The target is an M15 family metallopeptidase, possibly just one domain of it.

Target sequence: MACRDINELTPLAQRACRLFMETCRAEGLDIFITETYRSQKRQNELWEQGRNKPGKIVTWTMHSRHTDRRAWDIACNGSNLYDRATLKKAGAIAENLSITWGGTWTTPDMPHFEITDNWKAPKEEEEMTQEQFNKFMDNWLAERRNLPVSDWAKEELEQAKAEGITDGTDPQAFATREQVAAMILRSRDK

Starting minibinder: STLTREELIQKQEQFLQQFDEDNKFIIEAFGLVGEGAEKFAKRRYKHNKKDLLEPFEKLLKMVKN

None of these binders has been made or assayed, so the structures and binding effects are all predictions.

## Mutant 1: T2V

The T2V variant is predicted to bind the target better. In the binder's N-terminal loop, Thr2 only grazes target Met128 and Thr129, whereas Val2 rests against target Glu127. Trading a hydroxyl for a methyl may suit the aliphatic stem of that glutamate. Binder Asp51 also picks up a backbone hydrogen bond with target Trp140. This mutant becomes the template.

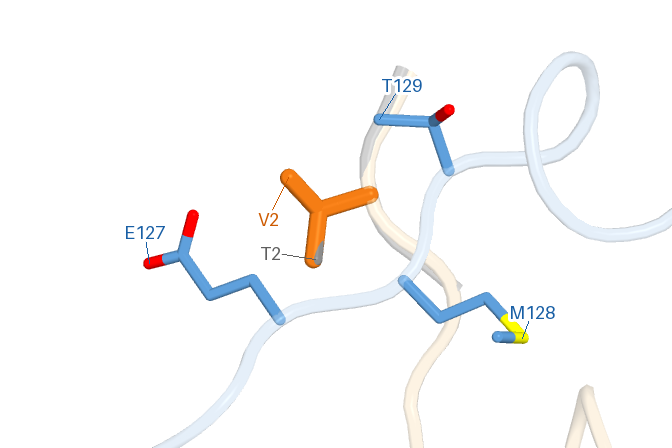
T2V near target Glu127, Met128 and Thr129, with the old side chain gray, the new one orange and target residues blue. Throughout, dashed lines are the polar contacts of just the one model drawn; only those that persist from model to model count as bonds in the text.

## Mutant 2: P55V

With P55V, predicted affinity goes up. Pro55, in the binder's second helix, touches target Phe136, and Val55 reaches Trp140 as well. Valine offers these rings a branched hydrophobic surface and restores the backbone NH that proline lacks, either of which could help. Binder Ile26 gains contact with target Val180, while Asp51 loses its new hydrogen bond. Val55 joins the template.

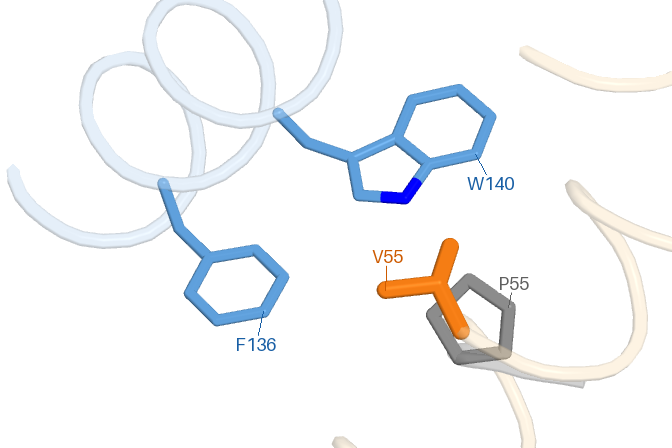
P55V beside target Phe136 and Trp140.

## Mutant 3: S1Q, L59I, N65Q

Together, S1Q, L59I and N65Q are expected to leave complex formation about the same. Gln1 keeps the hydrogen bond to target Gln130, which runs between backbones. Ile59, in the second helix, meets the same target residues as its isomer leucine: Met128, Phe133 and Phe136. At the C-terminus, Gln65 gives up Asn65's hydrogen bond to target Glu125, while binder Met62 gains contact with target Phe136. The template is unchanged.

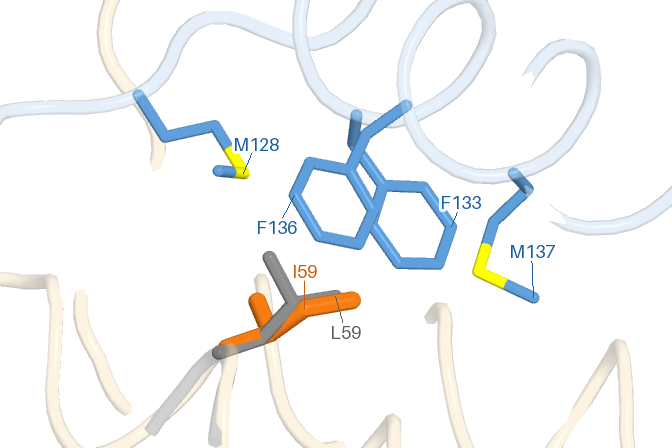
L59I among target Met128, Phe133, Phe136 and Met137.

## Mutant 4: F25N, N65E

The F25N/N65E variant should bind about as well as the template, according to the prediction. Asn25, in the first helix, lies against target Arg177 just as Phe25 does, so a ring seems optional here. Glu65 loses the hydrogen bond to target Glu125 and only brushes Lys123, which again suggests that bond matters little. Neither substitution is kept.

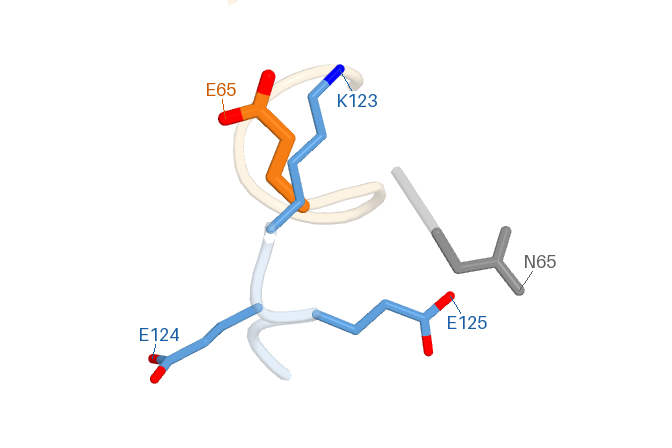
N65E near target Lys123, Glu124 and Glu125, with the old binder overlaid on the new pose.

## Mutant 5: S1Y, Q18A, F19H

For S1Y with Q18A and F19H, computed affinity goes down. Tyr1 retains the backbone hydrogen bond to target Gln130. In the first helix, Ala18 loses Gln18's marginal contact with target Arg177, and His19 takes over from Phe19 against target Phe174. A more polar ring may be a poorer partner for that phenylalanine, but the contacts hardly change and do not single out a cause. The template stays.

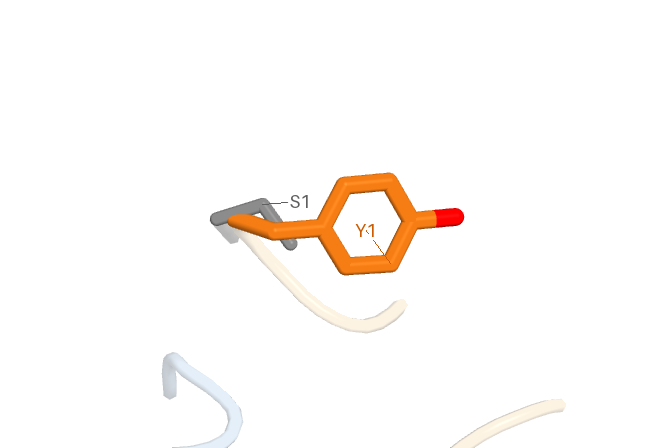
S1Y, with no target residue close enough to be drawn.

## Mutant 6: F25Y

F25Y is predicted to have little effect on complex formation. Tyr25 leans on target Arg177 as phenylalanine does, and its hydroxyl finds no new partner. With asparagine also tolerated in mutant 4, this position looks permissive. The template keeps Phe25.

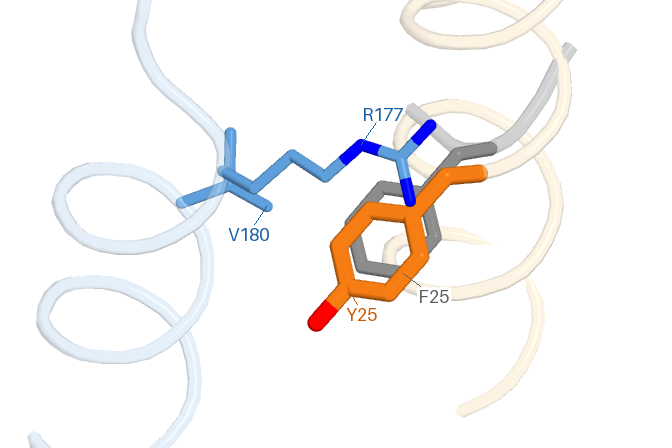
F25Y next to target Arg177 and Val180.

## Mutant 7: F40Y

The F40Y variant binds about equally well in the model. Phe40, in the second helix, covers target Trp152, Ala153 and Glu156. Tyr40 holds on to Trp152 and Glu156 but loses Ala153, and binder Lys64 gains contact with target Glu125. The shared six-membered ring probably does most of the work. The substitution is not carried forward.

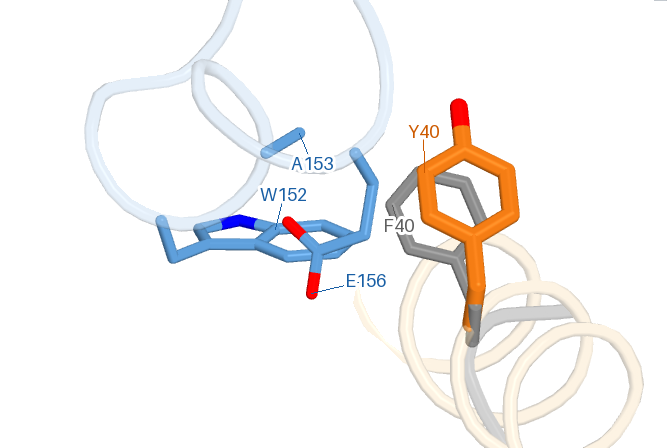
F40Y with target Trp152, Ala153 and Glu156.

## Mutant 8: F56Y, L59W

With F56Y and L59W, predicted affinity drops sharply. Tyr56 preserves Phe56's contact with target Met137. Trp59 still meets target Phe133 and Phe136, but leaves Met128 and extends to Met137 and Trp140.

Other contacts shift too. Binder Val55 loses target Phe136 as Met62 gains it, and binder Arg44 moves away from target Arg144, exchanging its hydrogen bond to Ser150 for one to the Ala173 backbone. An oversized indole may be displacing the second helix, though the Tyr56 hydroxyl could also be costly in these hydrophobic surroundings. Both substitutions are discarded.

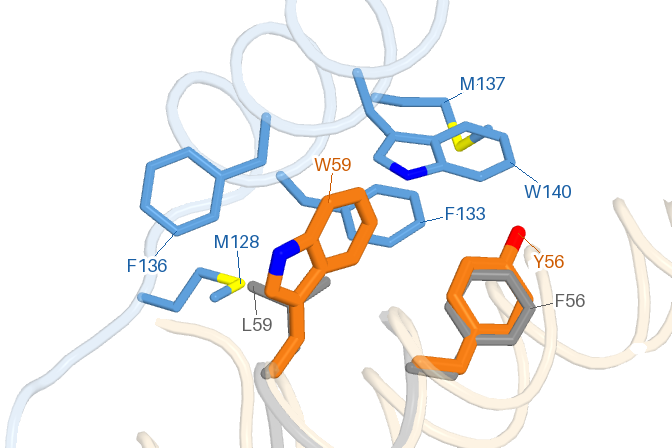
L59W and F56Y among target Met128, Phe133, Phe136, Met137 and Trp140.

## Mutant 9: L32M

L32M leaves modelled complex formation essentially unaffected. Leu32, in the first helix, only skims target Arg188, and Met32 has no lasting contact at all. One hydrophobic residue replaces another at the rim of the interface, where there seems little to win or lose. The template keeps leucine.

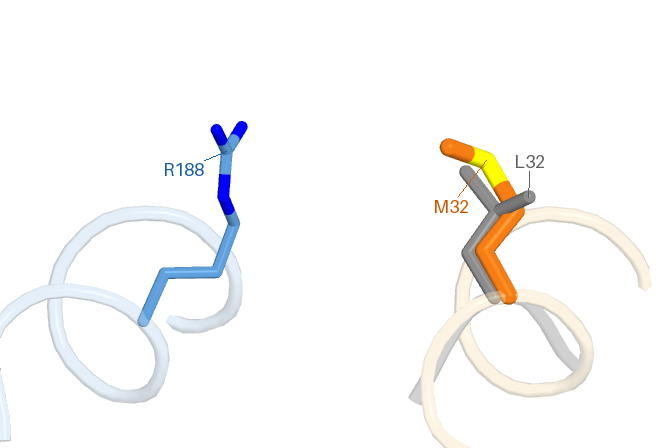
L32M near target Arg188.

## Mutant 10: K11S, V33L

The K11S/V33L variant is predicted to bind more tightly. Both positions are in the first helix. Ser11 keeps the hydrogen bond to target Gln130 and the contact with Phe133, but lacks lysine's long chain lying along Gln130. Leu33 meets target Ile184, as valine does.

Binder Phe56 now reaches target Phe133, while Ser1 loses its backbone bond to Gln130. A smaller residue 11 may let the binder settle around Phe133, and leucine generally suits a helix better than valine, but neither effect is isolated. Both substitutions enter the template.

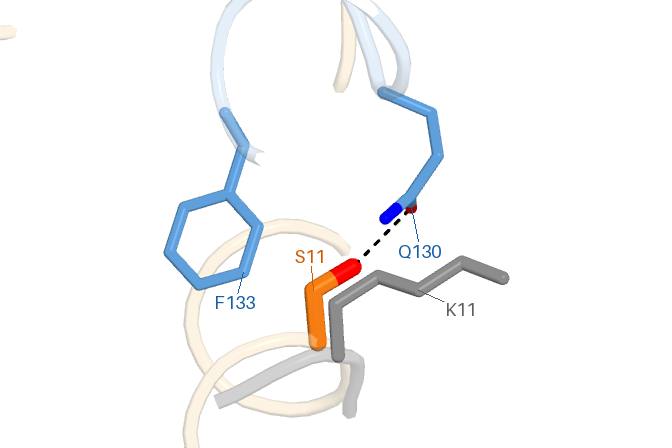
K11S beside target Gln130 and Phe133.

## Mutant 11: S11D, F40W, K64R

For the combination of S11D, F40W and K64R, computed affinity falls. Asp11 keeps serine's contacts but puts a charge beside target Phe133. Trp40 touches only target Trp152, giving up Ala153 and Glu156. In the C-terminal loop, Lys64 lies against target Glu125 and forms a salt bridge with Glu127, whereas Arg64, despite its equal charge, merely grazes Glu126. Binder Asp51 also slips off target Trp140. Any of these changes could contribute, and the template stays as it is.

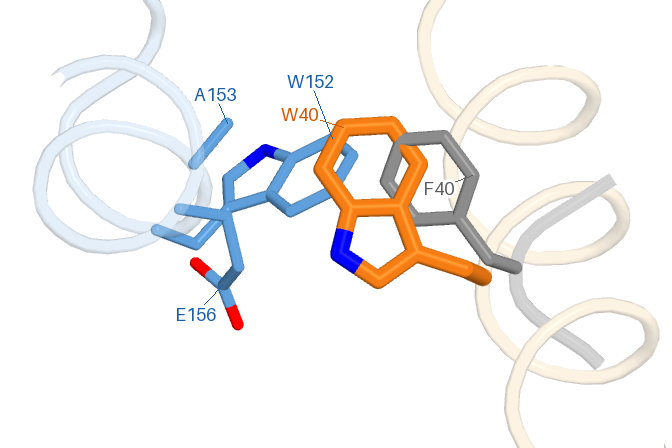
F40W with target Trp152, Ala153 and Glu156.

## Mutant 12: L3P, F15S, N48H

L3P, F15S and N48H together are predicted to strongly disfavor complex formation. The mutant cannot be placed reliably on the target, so only the old contacts offer clues.

Binder Leu3 pairs its backbone with target Met128 and lies against Thr129 and Gln130, an arrangement that proline could disrupt. Phe15, in the first helix, covers target Met137 with a hydrophobic surface that serine cannot supply. Asn48, in the second, hydrogen-bonds to target Arg144 and touches Phe174, where histidine may fit poorly. The blame cannot be divided, and none is kept.

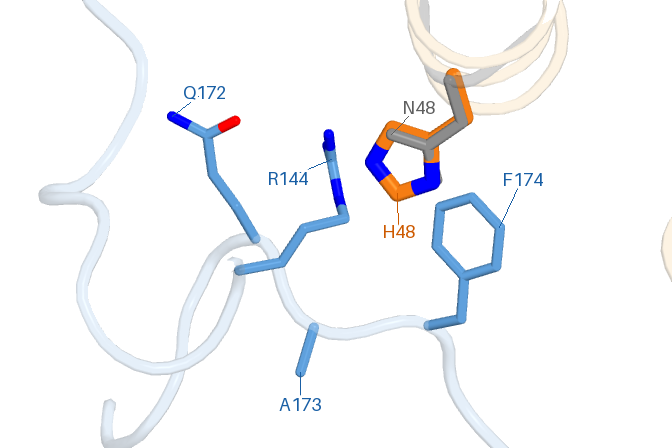
N48H near target Arg144, Gln172, Ala173 and Phe174, with the variant overlaid on the earlier design's pose.

## Mutant 13: F40N, D51Y, L52F

The F40N/D51Y/L52F variant is expected to bind much more weakly. Its position on the target is also too uncertain to give new contacts. All three substitutions fall in the second helix. Asn40 removes the ring that faces target Trp152, Tyr51 removes the charge behind Asp51's salt bridge with target Arg144, and Phe52 adds bulk where Leu52 meets target Trp140. Each is a plausible liability, and the template is retained.

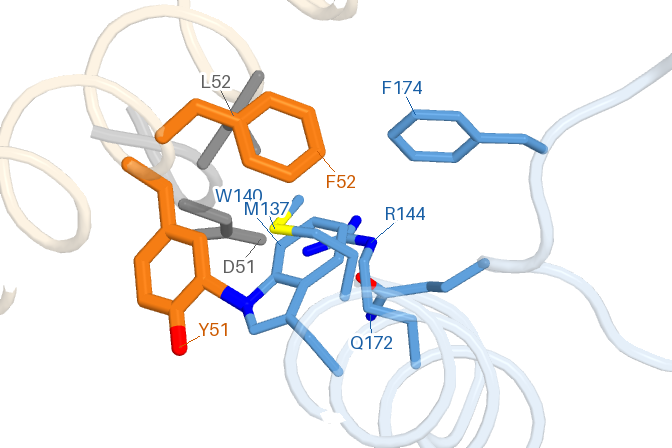
L52F and D51Y near target Met137, Trp140, Arg144, Gln172 and Phe174.

## Mutant 14: F19W, I26V, F56L

With F19W, I26V and F56L, modelled affinity goes down. Trp19 leaves target Phe174 and only brushes Leu141, while the shorter Val26 no longer reaches target Val180. Leu56 keeps phenylalanine's contacts with target Phe133 and Met137.

Binder Phe15, Phe25 and Leu32 gain contacts with target Phe133, Val180 and Ile184, respectively, but binder Asn48 loses Phe174 and Asp51 loses Trp140. Poorer coverage of Phe174 is one possible cause, though all three substitutions remain suspects. None is adopted.

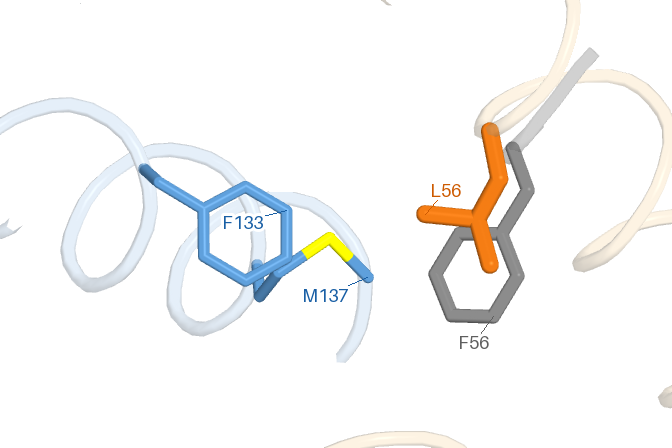
F56L against target Phe133 and Met137.

## Mutant 15: S11A, H47Q, V63Y

S11A, H47Q and V63Y together are predicted to favor complex formation. Ala11 stays against target Phe133 without the hydrogen bond to Gln130, and Gln47, in the second helix, keeps only a trace of histidine's contact with target Trp152.

In the C-terminal loop, Val63 scarcely reaches target Glu126, but Tyr63 lies along Glu126 and Glu127 and hydrogen-bonds to the Met128 backbone. Binder Lys64 adds a backbone hydrogen bond with Glu126, and Arg44 settles against target Gln172. A firmer hold on the target's acidic loop is an appealing explanation, although V63Y is not tried alone. All three go into the template.

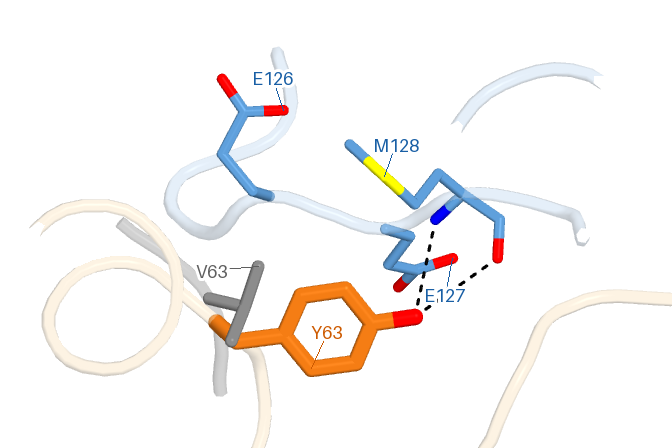
V63Y alongside target Glu126, Glu127 and Met128.

## Mutant 16: L59A

The L59A variant binds far worse in the prediction. Binder Leu59 nestles among target Glu126, Met128, Phe133 and Phe136, while Ala59 reaches only Phe136. Binder Met62 and Lys64 also lose their backbone hydrogen bonds with Glu126. Since this is a single substitution, the loss traces to position 59. Leucine probably both fills a hydrophobic pocket and holds the binder's tail against the target loop. The template keeps Leu59.

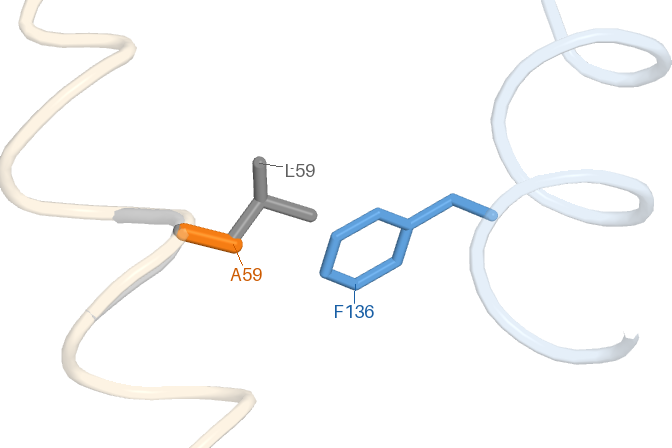
L59A near target Phe136, with the old binder overlaid on the new pose.

## Mutant 17: A29V

For A29V, predicted affinity stays about level. Ala29, in the first helix, is only just within reach of target Val180 and Ile184. Val29 makes proper contact with both, and binder Phe30 gains Ile184. These added contacts do not explain the flat result, though valine's lower helix propensity might offset them. Alanine stays.

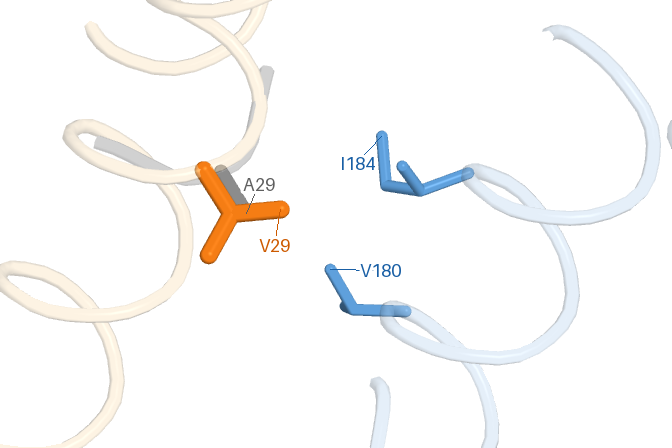
A29V facing target Val180 and Ile184.

## Mutant 18: F40Y

On the current template, F40Y is again expected to leave complex formation unaffected. Tyr40 keeps target Trp152 and Glu156 and loses Ala153, while binder Ala29 gains contact with target Ile184. As in mutant 7, the hydroxyl seems tolerated without adding anything. Phe40 stays.

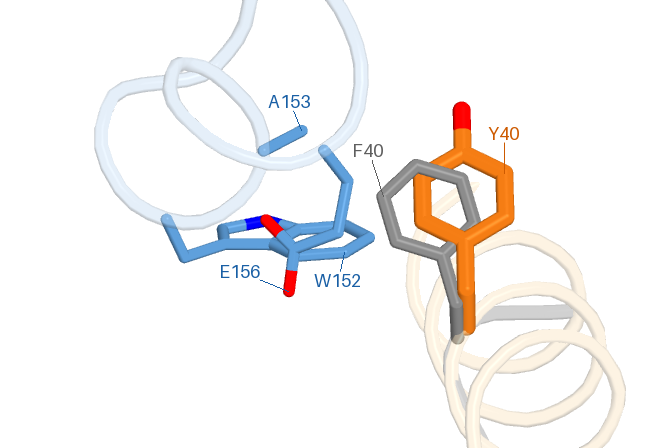
F40Y beside target Trp152, Ala153 and Glu156.

## The resulting design

The best design overall is mutant 15, which differs from the start by T2V, K11A, V33L, H47Q, P55V and V63Y. It is predicted to bind far better than the starting binder, with a confidently modelled interface.

Final sequence: SVLTREELIQAQEQFLQQFDEDNKFIIEAFGLLGEGAEKFAKRRYKQNKKDLLEVFEKLLKMYKN

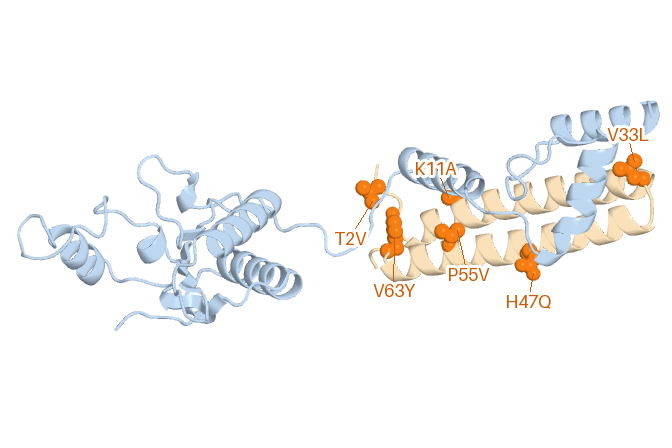
The whole final complex, with the target pale blue, the binder pale orange and side chains that differ from the start as orange spheres.

## What the target wants

The predictions favor well-fitted hydrophobic residues along the target helix carrying Phe133, Phe136, Met137 and Trp140. Binder position 59 has the clearest requirement, a medium aliphatic side chain such as leucine or perhaps isoleucine. Valine beats proline at 55, and binder Leu8, Phe15, Leu52 and Phe56 complete this surface. Position 11 can be small and uncharged.

At the target loop from Glu125 to Thr129, the favored design uses Val2, Tyr63 and Lys64, with backbone hydrogen bonds from Leu3, Met62 and Lys64. Elsewhere it sets Phe40 against target Trp152, where tyrosine does equally well, Phe19 against Phe174, and Ile26 and Phe30 against Val180. Target Arg144 is met by binder Asn48 and Asp51, and target Arg177 by binder Asp22. Several of these preferences rest on contacts or combined substitutions alone.

Binder positions 25, 29, 32 and 65 show little predicted response to the substitutions tried. The clearest thing to avoid is shrinking Leu59 to alanine. With less certainty, the predictions also argue against crowding positions 52, 56 and 59, putting proline at 3, replacing the phenylalanines at 15, 19 and 40 with small polar residues, histidine or tryptophan as tried here, and giving up the polar partners of target Arg144.